Reading a minibinder's interface with a STAS/SEC14 domain protein

The surface this binder covers is mostly helical, with nonpolar side chains set among serines, a lysine and an arginine, and a tryptophan on a loop. It belongs to a STAS/SEC14 domain-containing protein from Gammaproteobacteria. Nothing here was measured in a lab: structures and outcomes alike are computed.

The target sequence: MTPNYDISQDDHNITWVVLHEPHSLDDLIEVVADVADNYPNRLRLYDMRKFTFNLSSEDVQAISEFGKIKFKNPGRIALLVKDKLSFGIMRIFEAHRSQAGIARIRVFWEDAEAINWLRQEAKDMDATD

The starting binder, 63 residues long: MTEEERKFAEAKALFLEIMRELAAEGMPMTKEEALKVALYLIAYLKAMLIVEMVKRDHPELFN

In silico complex, binder last:
Amino acid sequence: MTPNYDISQDDHNITWVVLHEPHSLDDLIEVVADVADNYPNRLRLYDMRKFTFNLSSEDVQAISEFGKIKFKNPGRIALLVKDKLSFGIMRIFEAHRSQAGIARIRVFWEDAEAINWLRQEAKDMDATD
Amino acid sequence: MTEEERKFAEAKALFLEIMRELAAEGMPMTKEEALKVALYLIAYLKAMLIVEMVKRDHPELFN
Repeated sequence: MTPNYDISQDDHNITWVVLHEPHSLDDLIEVVADVADNYPNRLRLYDMRKFTFNLSSEDVQAISEFGKIKFKNPGRIALLVKDKLSFGIMRIFEAHRSQAGIARIRVFWEDAEAINWLRQEAKDMDATD
Repeated sequence: MTEEERKFAEAKALFLEIMRELAAEGMPMTKEEALKVALYLIAYLKAMLIVEMVKRDHPELFN
């Protein structure tokens, strides 16, 4: 039985992580580890539009710290949300993770906007050299 | 201004920014929703203050 998430990679080297149902802290740690171990590219999209937020603030902080340890190369993370609570919590997560500008995290309502933003990072990285 | 007061002012500014962004999308929060989000923000503030205090006193435990 697959965990309640799916990981795929598209033609633009964006890793898609689709969360399907409520997850415990341990389940989300597994997601982060799976992405880090098997899909270590720099552009990631977490689709949370079906995710019911049932984690404590401590759980969210633990996931954030685990992600920092597993992903040392900076890149962009797009978070797709569907409701006001998820938006608010993920915006706080964004602020926490984006300190010093090492990784860029941004919250979106629509997948097309998230994809466009992630692809702009690829252009920016090419242009800086 | 104390470090705690500065961190709290920053947290209030972030919360206001979030509320304005939601209002601009036509999705203002109820008081109950806002309180729930604020609790997450308070938790992050406390964590940052605790880590800062420990790092000041025990810098050798940090990279």

Each design is made from the working design, the best so far, and compared with it. Only binder residues are changed.

Take glutamate in place of Leu14, serine in place of Ala47 and aspartate in place of Met48. Leu14 rests on the target's Ile92 and Ala95, while the others only graze its Gln61 and Gln99, respectively. What happens to predicted affinity? It falls, and no reliable bound structure emerges. A charge on a nonpolar patch may be costly, though the three effects cannot be separated.

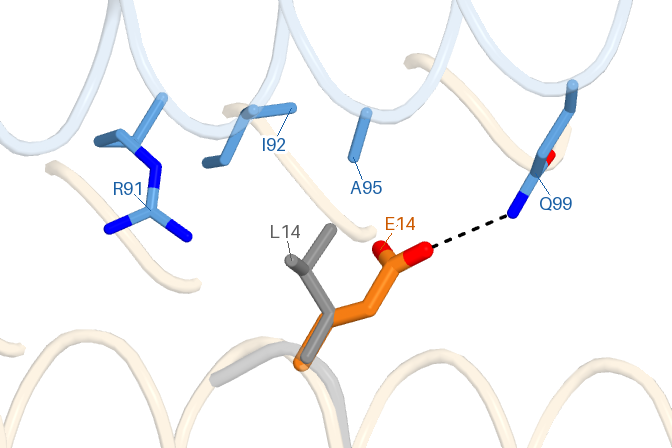
Glutamate in place of Leu14 near the target's Arg91, Ile92 and Ala95, with the old side chain gray, the new one orange and target residues blue. In every panel, a dashed line is a polar contact in that particular model; only those that persist from model to model count as bonds in the text.

In the first helix, Glu17 forms a salt bridge with the target's Arg91, Leu22 lies against its Lys84, Phe87 and Trp109, and Glu25 brushes that tryptophan. Would you expect glutamine in place of Glu17, asparagine in place of Leu22 and leucine in place of Glu25 to loosen the hold? Yes, the modelled hold loosens, and the binder's position becomes uncertain. Losing a charge pair and putting an amide against aromatic rings could both contribute.

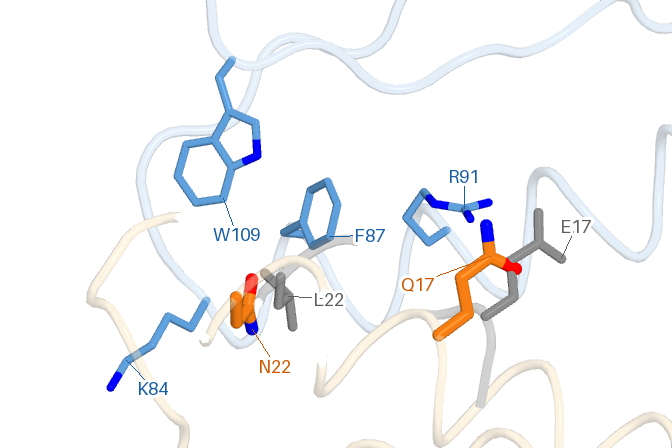
Asparagine in place of Leu22 and glutamine in place of Glu17, with the target's Lys84, Phe87, Arg91 and Trp109.

Now try tyrosine in place of Leu14, tyrosine in place of Pro28 and lysine in place of Met29. Leu14 covers the target's Ile92 and Ala95; in the binder's loop, Pro28 hydrogen-bonds to the target's Lys84 through its backbone and Met29 leans on it. True or false: predicted binding changes very little. False; it deteriorates sharply, with no dependable complex. The ring at 14 may be too bulky, and the new lysine may repel Lys84.

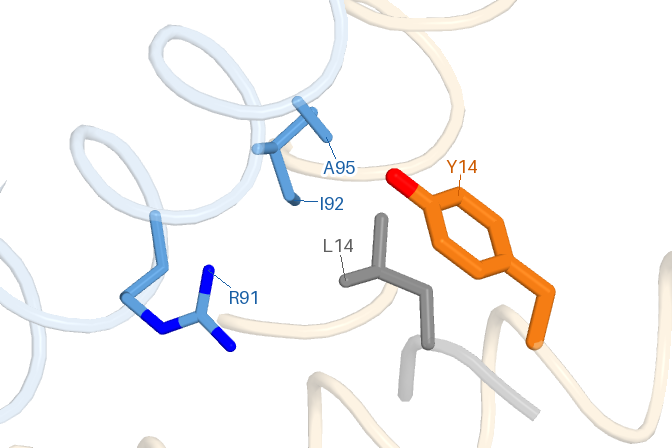
Tyrosine in place of Leu14, laid onto the earlier design's pose, with the target's Arg91, Ile92 and Ala95.

Met27 touches the target's Lys84 and Trp109, and Tyr44 its His96. Does tryptophan in place of Met27, with valine in place of Tyr44, hurt binding? Yes, by the prediction it does, and the new contacts cannot be trusted. A rigid ring may fit poorly where flexible methionine sits, or valine may be too small for its site.

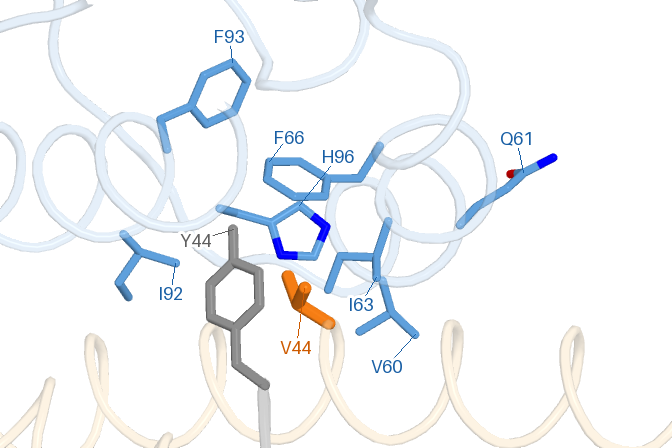
Valine in place of Tyr44, with target residues including Val60, Ile92, Phe93 and His96.

In the second helix, Glu33 pairs with the target's Lys84 and Leu41 meets its Ile92. Does phenylalanine in place of Glu33, with tyrosine in place of Leu41, favour binding or disfavour it? The prediction strongly disfavours it and settles on no clear arrangement. The salt bridge is necessarily gone, and tyrosine may crowd Ile92.

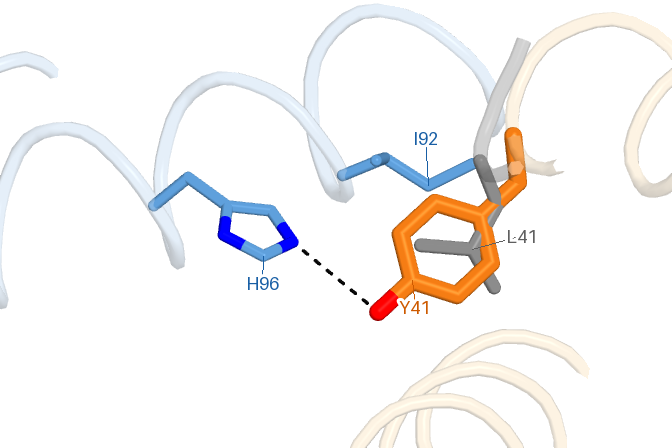
Tyrosine in place of Leu41, with the target's Ile92 and His96.

Glu17 bridges to the target's Arg91, and Ala43's backbone hydrogen-bonds to its Gln61. What do tyrosine in place of Glu17 and threonine in place of Ala43 do to computed affinity? They lower it, leaving the docking in doubt. Like glutamine earlier, tyrosine lacks the charge to pair with arginine, a plausible shared cause, though threonine may also matter.

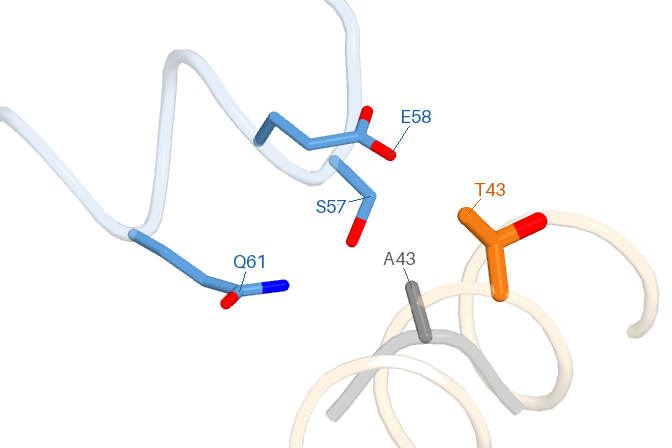
Threonine in place of Ala43, with the target's Ser57, Glu58 and Gln61.

Consider isoleucine in place of Glu21, leucine in place of Tyr40 and serine in place of Ala43. On the target, Glu21 lies on Phe87 and pairs with Arg91, and Ala43 bonds to Gln61. Tyr40 touches the target's Phe53, Ser56, Ser57, Val60 and Ile89 and hydrogen-bonds to its Leu55 backbone. Would you expect a looser hold? Yes, a much looser one is predicted, without a credible complex. Neither isoleucine nor leucine can supply the polar interaction it displaces, which may explain the drop.

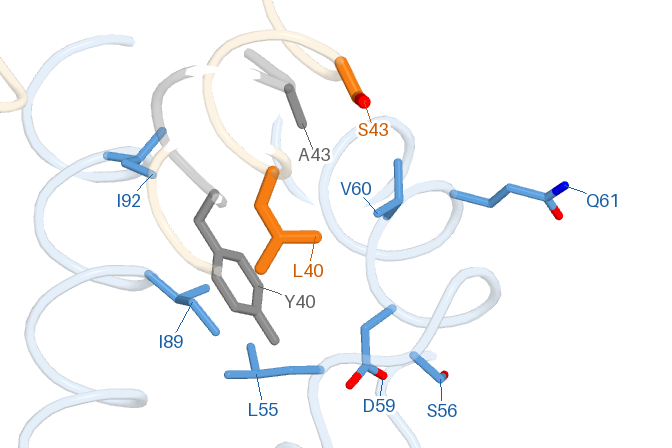
Leucine in place of Tyr40 and serine in place of Ala43, with target residues including Leu55, Ser56, Gln61 and Ile89.

Tryptophan in place of Glu17 and valine in place of Tyr40 alter the partners of the target's Arg91 and of its patch around Leu55 and Ile89. True or false: modelled binding stays about the same. False; it weakens, and the binder cannot be placed with confidence. Again a charge and a hydrogen-bonding ring disappear together, and either might be responsible.

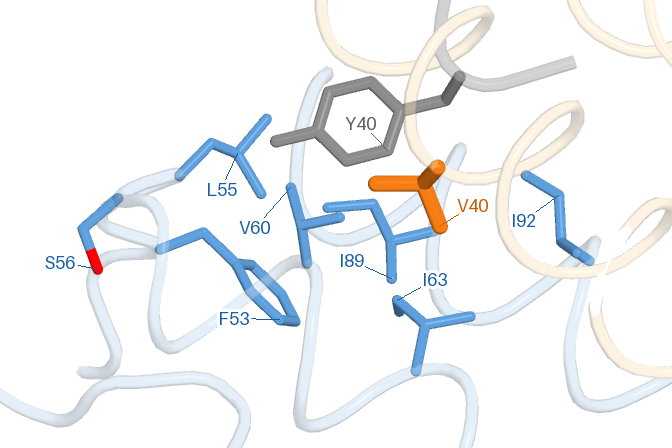
Valine in place of Tyr40, with target residues including Phe53, Leu55, Val60 and Ile89.

Ile18 sits against the target's Phe87 and Arg91, and Met29 against its Lys84. Does alanine in place of Ile18, with proline in place of Met29, hurt binding? Yes, predicted binding suffers badly, and no trustworthy structure results. Alanine probably leaves a gap beside Phe87, while proline may bend the loop.

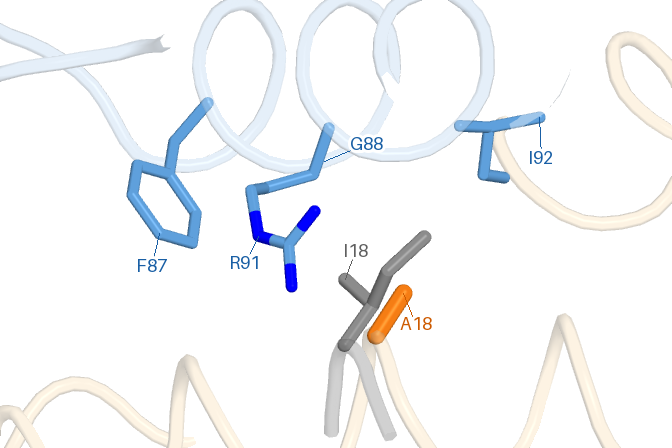
Alanine in place of Ile18, with the target's Phe87, Gly88, Arg91 and Ile92.

Next come leucine in place of Ile18, phenylalanine in place of Leu22 and isoleucine in place of Val37. The first two old residues share the target's Phe87, and Val37 lies over its Gly88. Is binding favoured or disfavoured? Disfavoured, the prediction says, with the binding geometry unresolved. All three stay nonpolar, which suggests that shape and size matter on this helix face.

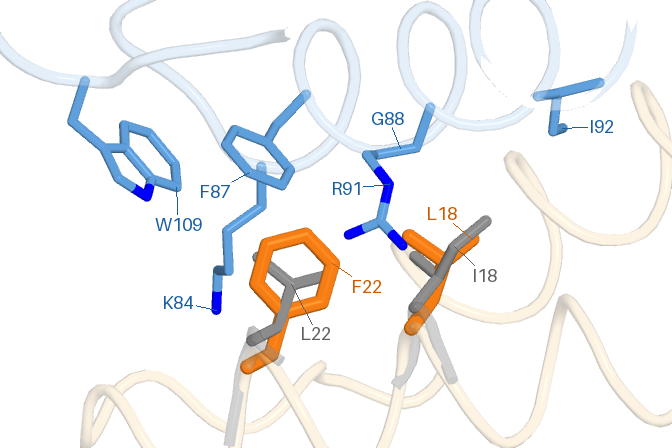
Phenylalanine in place of Leu22 and leucine in place of Ile18, with target residues including Lys84, Phe87, Arg91 and Trp109.

Glu21 meets the target's Phe87 and Arg91, Tyr40 its patch around Leu55, and Tyr44 its His96. What do lysine in place of Glu21, leucine in place of Tyr40 and histidine in place of Tyr44 do to predicted affinity? They lower it greatly, and no firm placement is found. Lysine would face a like charge in Arg91, and leucine again offers no side-chain hydrogen bond.

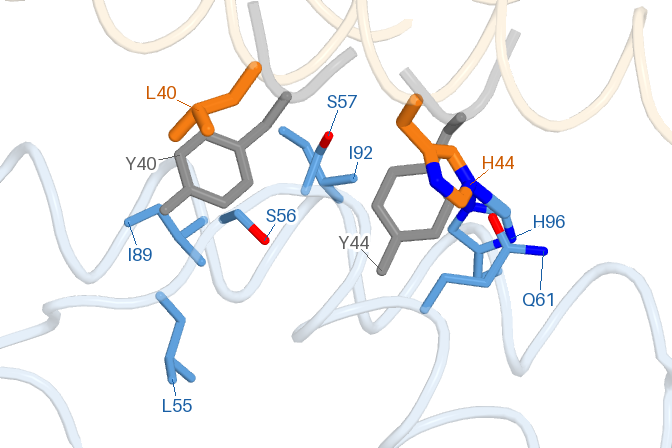
Leucine in place of Tyr40 and histidine in place of Tyr44, with target residues including Leu55, Ser57, Ile89 and His96.

Glu25 only skims the target's Trp109, whereas Tyr40 spreads across its Phe53, Ser56, Ser57, Val60 and Ile89 and bonds to Leu55. Would you expect valine in place of Glu25 and histidine in place of Tyr40 to loosen the hold? No, the predicted hold tightens, and both changes enter the working design. Val25 now rests on Trp109, and His40 keeps Ser56, Ser57 and Ile89. The binder's Glu33 settles against the target's Lys84, while Ala43 loses its bond to Gln61. Valine plausibly suits the tryptophan's face, and a small polar ring the serines, but neither earns the credit alone. Leucine at 25 appeared in a weaker design, though its companion changes may have masked any benefit.

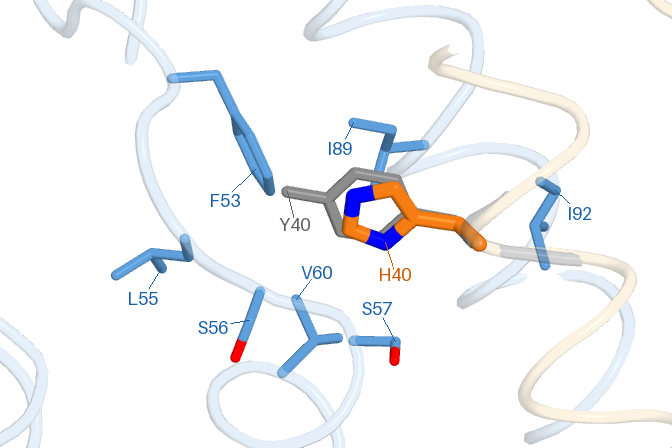
Histidine in place of Tyr40, with target residues including Leu55, Ser56, Ser57 and Ile89.

From this working design, try asparagine in place of Ile18, lysine in place of Glu21 and arginine in place of Pro28. The first two old residues contact the target's Phe87 and Arg91, and the proline's backbone bonds to its Lys84. True or false: computed binding hardly changes. False; it deteriorates steeply, and the complex is ill defined. Two positive charges arrive near positive target residues, and Phe87 loses a nonpolar partner, all probably unwelcome.

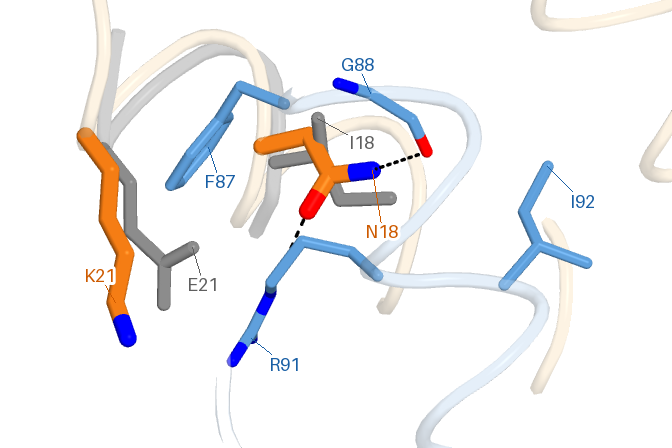
Asparagine in place of Ile18 and lysine in place of Glu21, with the target's Phe87, Gly88, Arg91 and Ile92.

Leu14 covers the target's Ile92 and Ala95, and Val37 its Gly88. Does threonine in place of Leu14, with leucine in place of Val37, hurt binding? Yes, modelled binding is weaker. Thr14 loses Ile92 and scarcely reaches Ala95, while Leu37 touches Gly88, Ile89 and Ile92. Its wider reach does not rescue the design, perhaps because the packing lost at 14 matters more, or because a larger residue over glycine holds the helices apart.

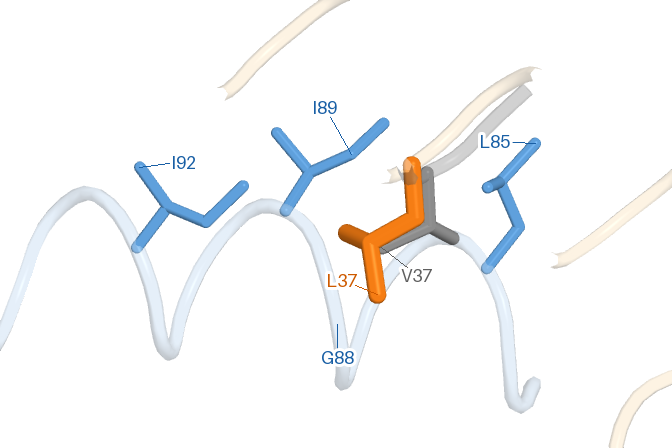
Leucine in place of Val37, with the target's Leu85, Gly88, Ile89 and Ile92.

Proline in place of Glu17 and methionine in place of Pro28 replace a salt-bridge partner of the target's Arg91 and a backbone partner of its Lys84. Do they favour binding or disfavour it? They heavily disfavour it in the prediction, which yields no convincing complex. Proline removes the charge and probably disrupts the first helix, while the loop may lose useful stiffness.

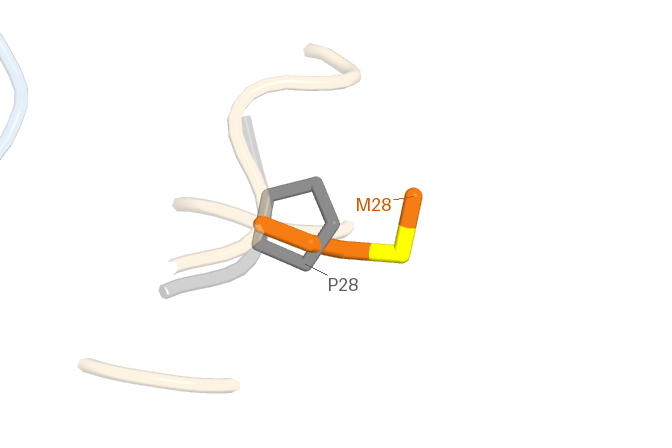
Methionine in place of Pro28, with no target residue close enough to be drawn.

Thr30 and Ala43 just brush the target's Lys84 and Ser57, respectively, and His40 lies on its Ser56, Ser57 and Ile89. What do glutamate in place of Thr30, methionine in place of His40 and arginine in place of Ala43 do to expected affinity? They cut it sharply, leaving the binder's position unsettled. Methionine, like leucine and valine before it, lacks a polar ring at 40, although the two new charges could also be at fault.

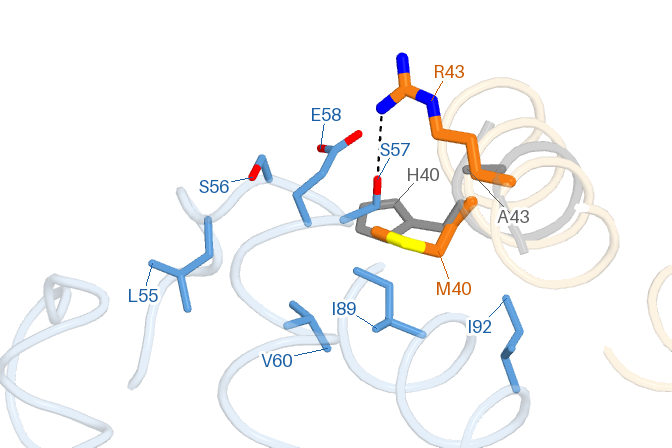
Methionine in place of His40 and arginine in place of Ala43, with target residues including Ser56, Ser57, Glu58 and Ile89.

Ala43 grazes the target's Ser57, while the binder's Leu45 and Met53, in its third helix, make no lasting contact with the target. Would you expect aspartate in place of Ala43, proline in place of Leu45 and glutamate in place of Met53 to loosen the hold? No, the predicted hold tightens greatly, and all three join the working design. None of them touches the target steadily. Elsewhere, the binder's Ile18 gains the target's Ile92, while Met27 leaves Lys84 and Tyr44 leaves His96. These contacts do not explain so large a gain; an effect on the binder's own fold is one possibility.

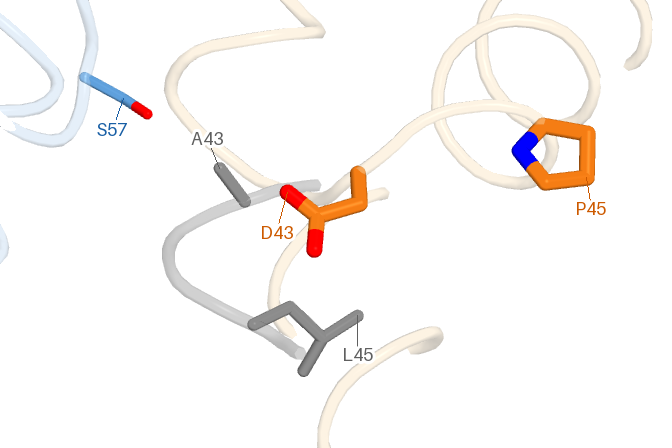
Aspartate in place of Ala43 and proline in place of Leu45, with the target's Ser57.

This is the best design overall, carrying Val25, His40, Asp43, Pro45 and Glu53. Its interface is modelled with confidence, and its predicted binding is far better than the starting binder's.

The final sequence: MTEEERKFAEAKALFLEIMRELAAVGMPMTKEEALKVALHLIDYPKAMLIVEEVKRDHPELFN

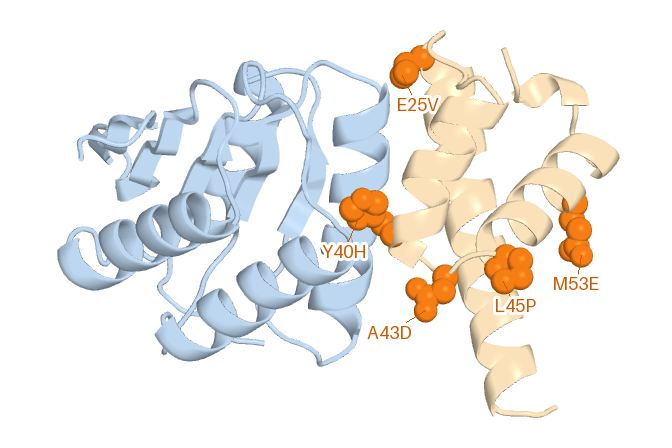
The whole final complex, with the target pale blue, the binder pale orange and side chains that differ from the start as orange spheres.

What does this target want? Since changes always came in groups, the advice for any one position is an inference. The predictions favour closely fitted nonpolar side chains along the target's helix from Lys84 to Ala95: binder Leu14, Ile18 and Leu41 around Ile92, Ile18 and Leu22 on Phe87, and a compact Val37 over Gly88. The target's Trp109 takes nonpolar cover from Leu22, Val25 and Met27.

They also favour acidic partners for the target's positive charges, with Glu17 and Glu21 at Arg91 and Glu33 at Lys84, where the binder's Pro28 and Met29 add a backbone bond and packing. Position 40 does best with a polar ring: in the final model, histidine touches the target's Ser56, Ser57 and Ile89 and hydrogen-bonds to its Leu55 backbone. Asp43, Pro45 and Glu53 are favoured as a set, despite lying outside the steady contacts.

The predictions argue against removing or reversing those interface charges, placing proline within the first helix, putting a nonpolar chain at 40, and making the fitted nonpolar residues polar, smaller or bulkier.